Designing a minibinder for the bacterial Glcg protein

Target, Glcg protein: MVQTSTSTRTVELITADTALAAVKAGLKESQNLGANVSIAVYNSLLTLVAFAHGDGAPPHSVETSKRKAQTAASTRRPTGNFADHLAVALPLASGNLLTNLGGGLPIRFGGVYVGAIGVGGGTVEQDIAIAKAALSAIGAEPIN

Starting binder: SNLFGDKLSPDEQELFDEVFIKILRMGIQNNRRKALEAIERGEDTSGYLLQFPLQIEAQRFLANLFPVFEDVFEELLEVAAEVFKKAKEAGQ

Structure prediction before any mutation:
Amino acid sequence: MVQTSTSTRTVELITADTALAAVKAGLKESQNLGANVSIAVYNSLLTLVAFAHGDGAPPHSVETSKRKAQTAASTRRPTGNFADHLAVALPLASGNLLTNLGGGLPIRFGGVYVGAIGVGGGTVEQDIAIAKAALSAIGAEPIN
Amino acid sequence: SNLFGDKLSPDEQELFDEVFIKILRMGIQNNRRKALEAIERGEDTSGYLLQFPLQIEAQRFLANLFPVFEDVFEELLEVAAEVFKKAKEAGQ
């Protein structure tokens, strides 16, 4: 996609309907895996767009799912990959908005970044699988 | 900046600087809001007074590694001074 503006730039944002669909699909996959999770979707301007505290998800998953989504939205990469010497400093520096826990994934359509999803409450492997299923359900680019 | 232990493309580098400054500012303002609300309501502020020193040392560390973060670190110091001053004025 070619942008020709010299005075402006374009930011693509996930829509509310698509974010809600991702959350719903993620909750369905969490049931398939027997995991109780919270799921958050943030857009590329770091605004929370959709969220669900899934039935039975531990209370801490509310904040951890949001931190994972905010981190993936900030890095445009899967969470869990900060350099070792920054893994503690970045969460602290951000007032605990960032995390180095796996389970956050960026959302792209046709190479265009639009936001991120975060899943908390399962094992890291379950959280990642749920996030990937949510992306697949909305037709986003697969991760890995 | 090498936040991931690998090389960043030029576009990734510009994005990380802009986005990480934004998320750091969001964290500063979130902690400021919580602390000032607790002071206004006469609630215990000891947890907030602990969080600011931790955030300050972490941002000092980042600003030493990545000079682009020096301005947001100075903003944090100003916010922390404001919060501590208001807490002292409120008898906390």

Every structure and binding change here is computed rather than measured, and reflects how a structure prediction model rates each variant's interface.

1. What happens when the binder takes I21->K in helix 1 and L65->M in helix 2? Predicted affinity is much higher, and this variant becomes the parent, the design on which further mutations are made. Position 21 has no lasting target contact before or after, and M65 gives up the leucine's faint contact with target H85 and L86. Elsewhere, binder F4, L15 and F16 gain packing against target L86, V11 and R76, respectively, while losses include the salt bridge from binder E12 to target R77. The benefit may be indirect, and neither mutation can be credited alone.

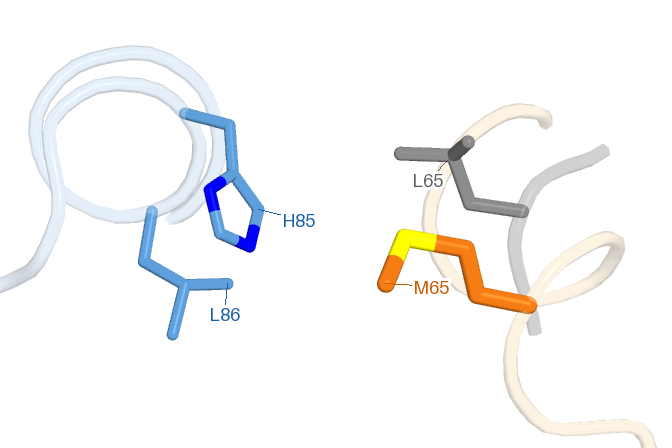
L65->M beside target H85 and L86, with the old side chain in gray, the new one in orange and target residues in blue. In every panel, a dashed line is a polar contact in that particular model; only those that persist from model to model count as bonds in the text.

2. How does the parent respond to V19->I in helix 1 and A58->I in helix 2? The pair is predicted to be strongly deleterious and is dropped. In the parent, V19 rests against target L45 and L46, and A58 against target A89, L92 and A93. The variant cannot be placed reliably on the target. Both replacements are hydrophobic but larger, suggesting that at least one site lacks spare room.

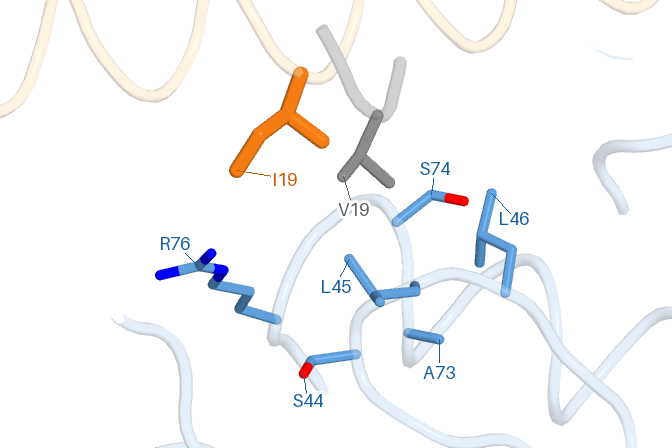
V19->I with target L45, L46, S74 and their neighbours.

3. What about F20->H in helix 1 with Q59->R in helix 2? Predicted affinity is much lower, so the parent stays. Its F20 lies against target S74, L90 and L98, while its Q59 hydrogen-bonds to the backbone of target A93. Histidine may be too polar for the leucines, or arginine too long for that bond, but there is no trustworthy model of the new complex to check.

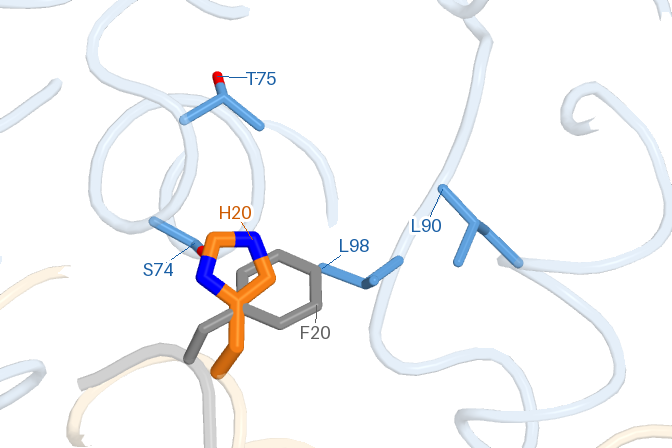
F20->H among target S74, T75, L90 and L98.

4. Do two polar replacements, M26->Q in helix 1 and A58->S in helix 2, make a difference? They are predicted to be neutral and are not kept. Binder M26 packs against target L97, whereas Q26 only grazes target Q70 and L97. Binder S58 retains the alanine's contacts with target A89, L92 and A93, so a small polar side chain appears to fit there.

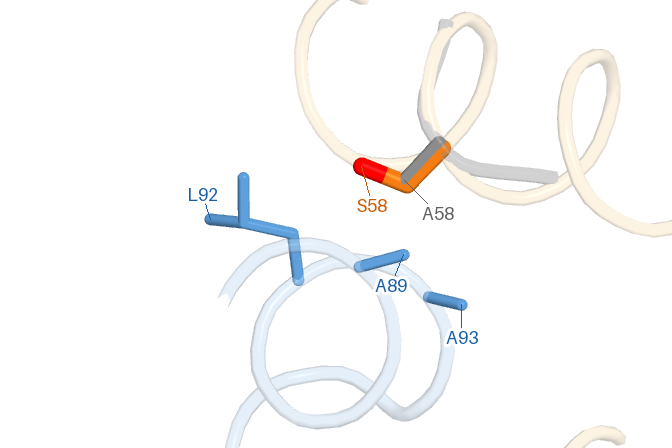
A58->S facing target A89, L92 and A93.

5. And if the same positions become valine, through M26->V and A58->V? This step is predicted to be highly deleterious, and the parent stands. No dependable binding arrangement emerges. Valine branches close to the backbone, which suits helices less well and could crowd target A89, L92 and A93 around binder position 58. That fits the isoleucine and serine results, although M26->V may contribute.

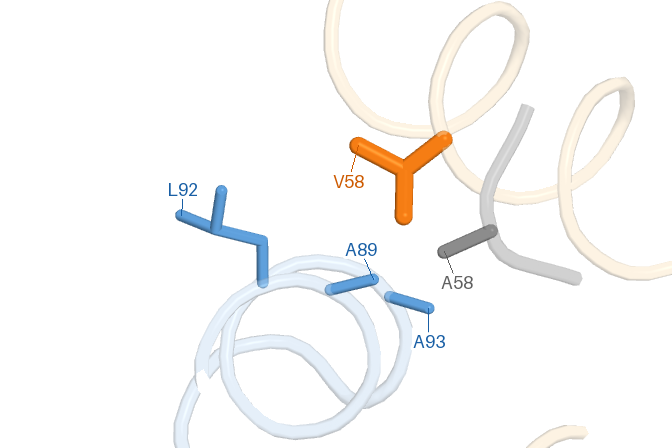
A58->V alongside target A89, L92 and A93.

6. What follows from G27->N in helix 1 and M65->G in helix 2? Predicted affinity is far lower, and both are discarded. Binder G27 skims target S94, G95 and L97, while N27 packs against S94. Position 65 has no stable contact either way. Binder Q55 loses its hydrogen bond to target A93, and binder M26 and A58 part from target L97 and A89, respectively. Asparagine may push the surfaces apart, or the new glycine may loosen helix 2.

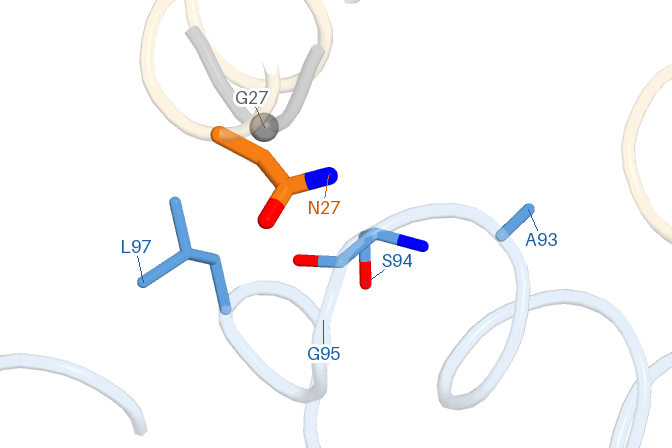
G27->N near target A93, S94, G95 and L97.

7. How do L15->I in helix 1 and T45->V in helix 2 fare? Predicted affinity is essentially unchanged, and the parent is retained. Binder I15 keeps the leucine's contact with target V11 and also reaches target R9, which gains a salt bridge with binder E14. Position 45 makes no persistent contact in either form. Extra contacts need not raise predicted affinity.

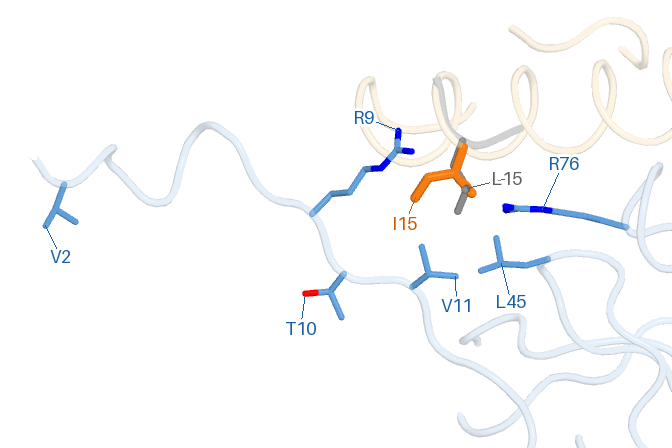
L15->I with target R9, V11 and surrounding residues.

8. Suppose helix 1 receives two phenylalanines, E18->F and I23->F? The combination is predicted to be deleterious and is set aside. Binder F18 cannot form the glutamate's salt bridge with target R9, though binder E14 picks one up. Binder F23 keeps the isoleucine's contacts with target L46, Q70, L97 and L98 and adds T71 and S74, but binder M26 leaves target L97. The lost charge or the ring's bulk may outweigh the added packing.

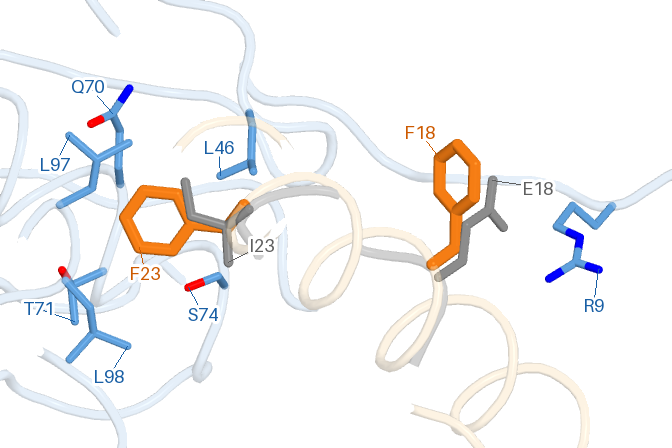
I23->F and E18->F with target residues including R9, L46, L97 and L98.

9. What is the effect of L8->F in the opening loop and L54->E in helix 2? They are predicted to be beneficial, and the variant becomes the parent. Binder F8 brushes target R76, where leucine had no regular contact, and position 54 only grazes target L92 before and after. Binder L3 and F4 lose packing against target L90 and F82, respectively. These contacts do not explain the gain.

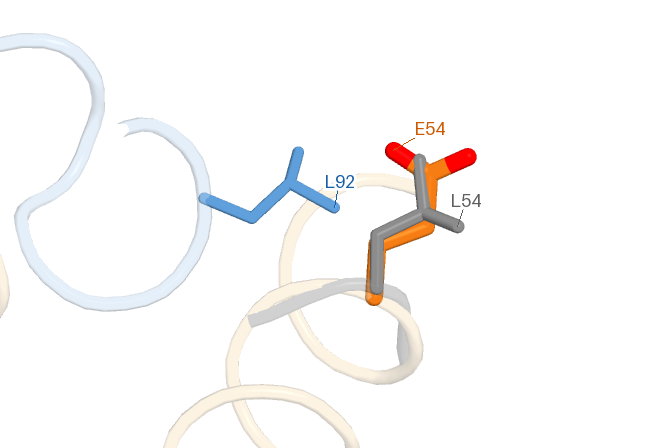
L54->E next to target L92.

10. How does this parent take Q55->M and F61->L, both in helix 2? Its predicted affinity falls sharply, so neither is kept. Binder Q55 packs against target A93 and hydrogen-bonds to its backbone, while binder F61 covers target H85 and A89. Methionine cannot replace that bond, and leucine offers less surface than a ring. Either loss could matter, but the variant's placement is too uncertain to tell.

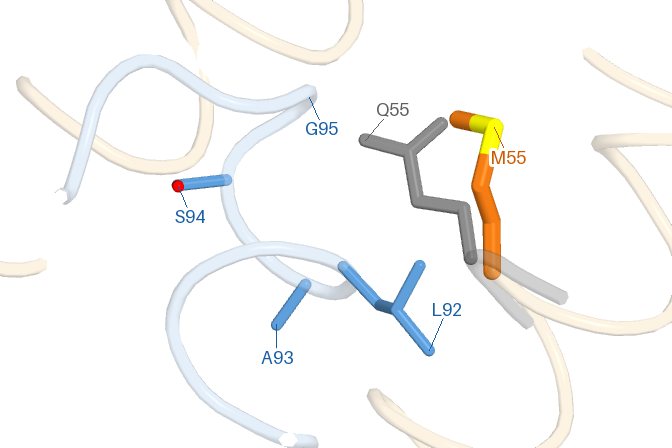
Q55->M overlaid on the parent's pose, with target L92, A93, S94 and G95.

11. What do two tryptophans do, F4->W in the opening loop and A58->W in helix 2? They are predicted to be severely deleterious, leaving the parent in place. Binder F4 nestles among target T75, R77, L86 and L90, and binder A58 sits against the target helix carrying A89 and A93. No reliable complex is modelled. Crowding at position 58 would fit the earlier steps, though the larger loop residue may also interfere.

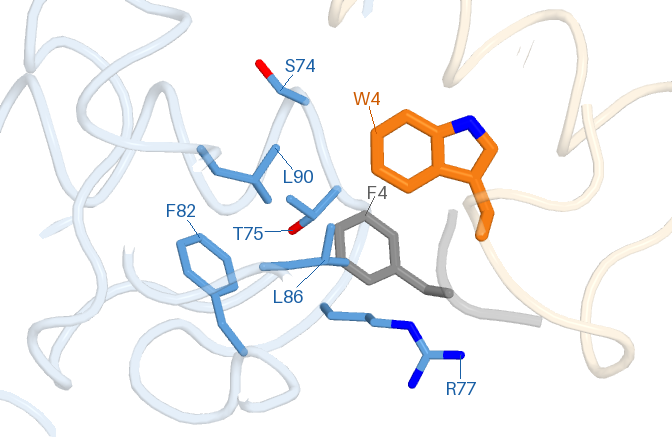
F4->W superimposed on the parent's pose, with target residues including T75, R77, L86 and L90.

12. Where do F8->I in the loop and K22->E in helix 1 lead? Predicted affinity is much lower, and the pair is rejected. Binder K22 lies along target L46 and hydrogen-bonds to the backbone of target L45, while E22 does neither. Lysine can donate a hydrogen bond to a carbonyl and charged glutamate cannot, which may explain part of the drop. The loop also changes: binder I8 lacks the light contact with target R76, and binder F4 loses its backbone bond to target R77 and its packing against target L86.

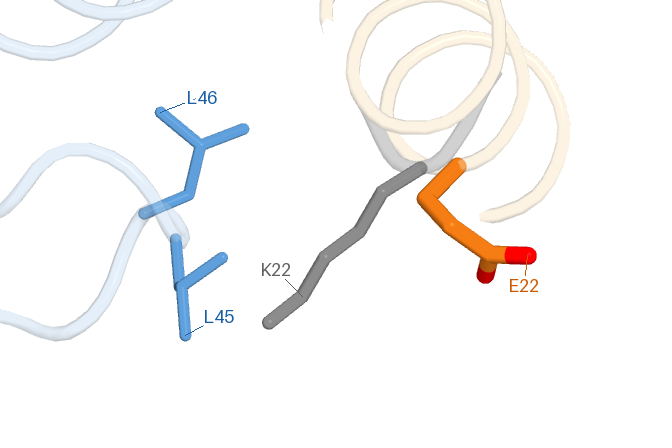
K22->E beside target L45 and L46.

13. What comes of D6->K in the loop and F20->W in helix 1? The step is predicted to be deleterious and is not carried forward. Binder D6 forms a salt bridge with target R77, whereas K6 puts a positive charge near target R108. Binder W20 keeps the contacts with target S74, L90 and L98, adding packing against T75 and a hydrogen bond to the S74 backbone. The charge reversal looks the likelier cause, but tryptophan is not tested alone.

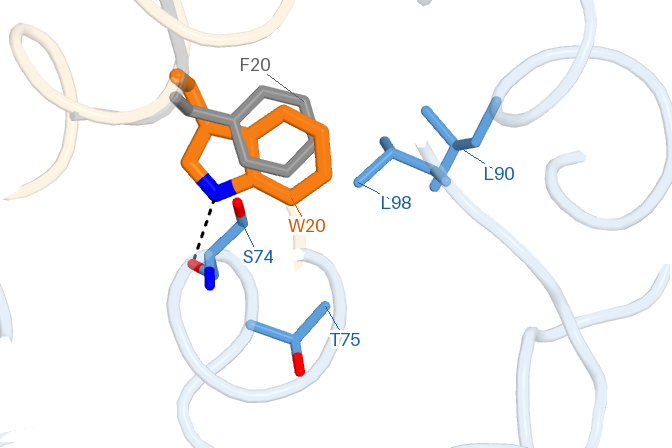
F20->W amid target S74, T75, L90 and L98.

14. What if two amides are introduced, K22->Q in helix 1 and Q55->N in helix 2? Predicted affinity drops steeply, and the parent remains. Both original side chains hydrogen-bond to the target backbone, at L45 and A93, respectively. The replacements can still donate hydrogen bonds but are shorter, so they may not reach. This remains an inference, because the variant has no well-defined position on the target.

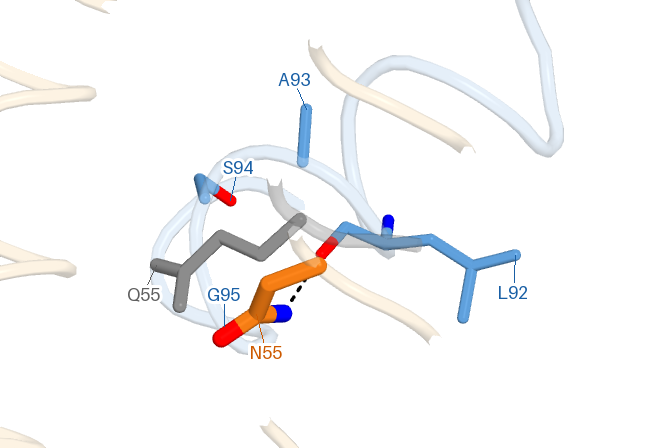
Q55->N opposite target L92, A93, S94 and G95.

15. How about F20->Y in helix 1 with E54->M in helix 2? Together they are predicted to be strongly deleterious, and neither is adopted. Binder Y20 still meets target S74 but loses L90 and L98, and binder M26 separates from target L97. Binder M54 lacks the glutamate's faint contact with target L92. Tyrosine's hydroxyl may be unwelcome among the leucines, although the change at position 54 could share responsibility.

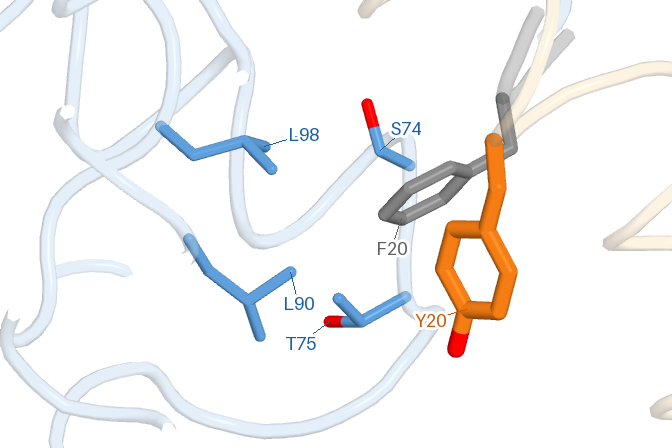
F20->Y with target S74, T75, L90 and L98.

16. What results from two acidic mutations, F16->D in helix 1 and L62->E in helix 2? Predicted affinity is far below that of the parent, which is kept. Binder F16 leans on target T75 and R76, and binder L62 on target L90. The variant yields no convincing complex. Burying a carboxylate is costly, so replacing these hydrophobic side chains plausibly undermines the packing, even with an arginine nearby.

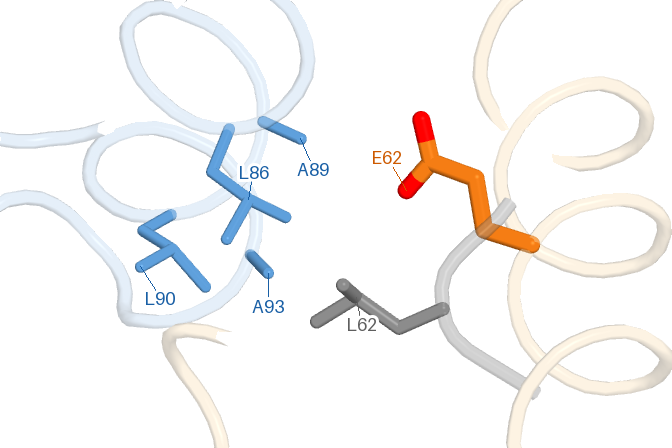
L62->E placed on the parent's pose, near target L86, A89, L90 and A93.

17. How do L24->I in helix 1 and Q55->V in helix 2 affect the design? They are predicted to be highly deleterious and are dropped. Binder L24 packs against target A93 and S94, and binder Q55 bonds to the backbone of that same alanine. Valine's side chain cannot make this bond, and isoleucine changes the packing shape. As with the other replacements of Q55, no reliable arrangement is found, which suggests that the glutamine matters.

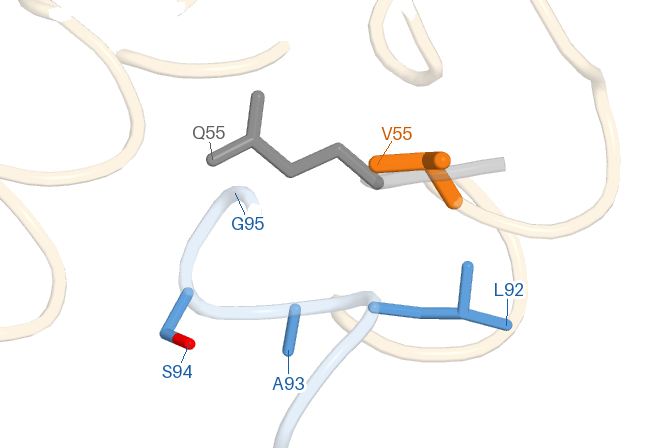
Q55->V near target L92, A93, S94 and G95.

18. What happens with F4->N in the loop and N31->H in helix 1? Predicted affinity is lower, so the parent holds. Binder N4 keeps the contacts with target T75 and R77, including the backbone bond to R77, and adds a hydrogen bond to the T75 backbone. However, it no longer reaches target L86 and L90. Binder H31 loses only a glancing contact with target G95, so the missing hydrophobic packing seems the more probable cause.

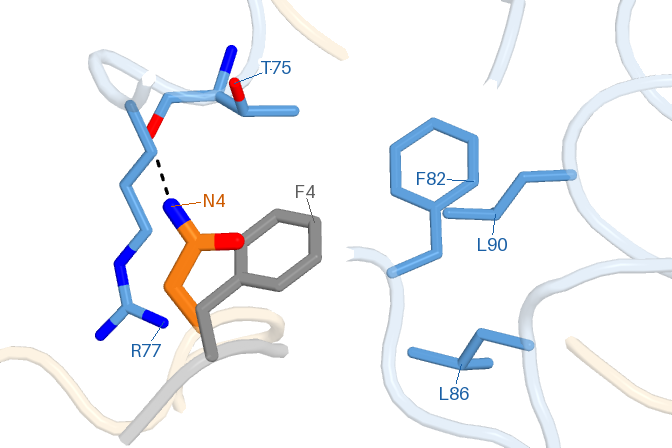
F4->N among target T75, R77, F82, L86 and L90.

The best design comes from step 9 and carries L8->F, I21->K, L54->E and L65->M. Its interface is modelled with confidence, and its predicted affinity is much higher than that of the starting binder.

Final binder: SNLFGDKFSPDEQELFDEVFKKILRMGIQNNRRKALEAIERGEDTSGYLLQFPEQIEAQRFLANMFPVFEDVFEELLEVAAEVFKKAKEAGQ

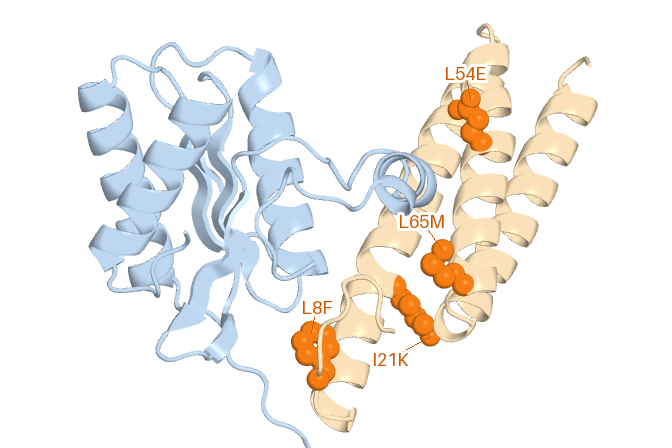
The whole final complex, with the target in pale blue, the binder in pale orange and side chains that differ from the start as orange spheres.

For this target, the predictions favor a closely fitted hydrophobic face. On the binder, that means phenylalanine at position 4 against target L86 and L90, at 16 against target T75 and R76, and at 20 against target L90 and L98. Binder V19, I23, L24, F61 and L62 complete the packing, and position 58 appears to need something small, alanine or serine.

They also favor polar side chains with suitable reach and charge. Binder K22 bonds to the backbone of target L45, and binder Q55 and Q59 to that of target A93. The binder's acidic D6, E12 and E18 pair with target R77, R76 and R9, respectively.

The predictions disfavor bulk at binder position 58, histidine or tyrosine at 20, acids on the hydrophobic face, charge reversal at 6 or 22, and replacement of Q55. Because the mutations come in pairs, each single-position lesson is an inference. Overall, the predictions favor preserving the central contacts and varying the residues at or beyond the edge of the interface.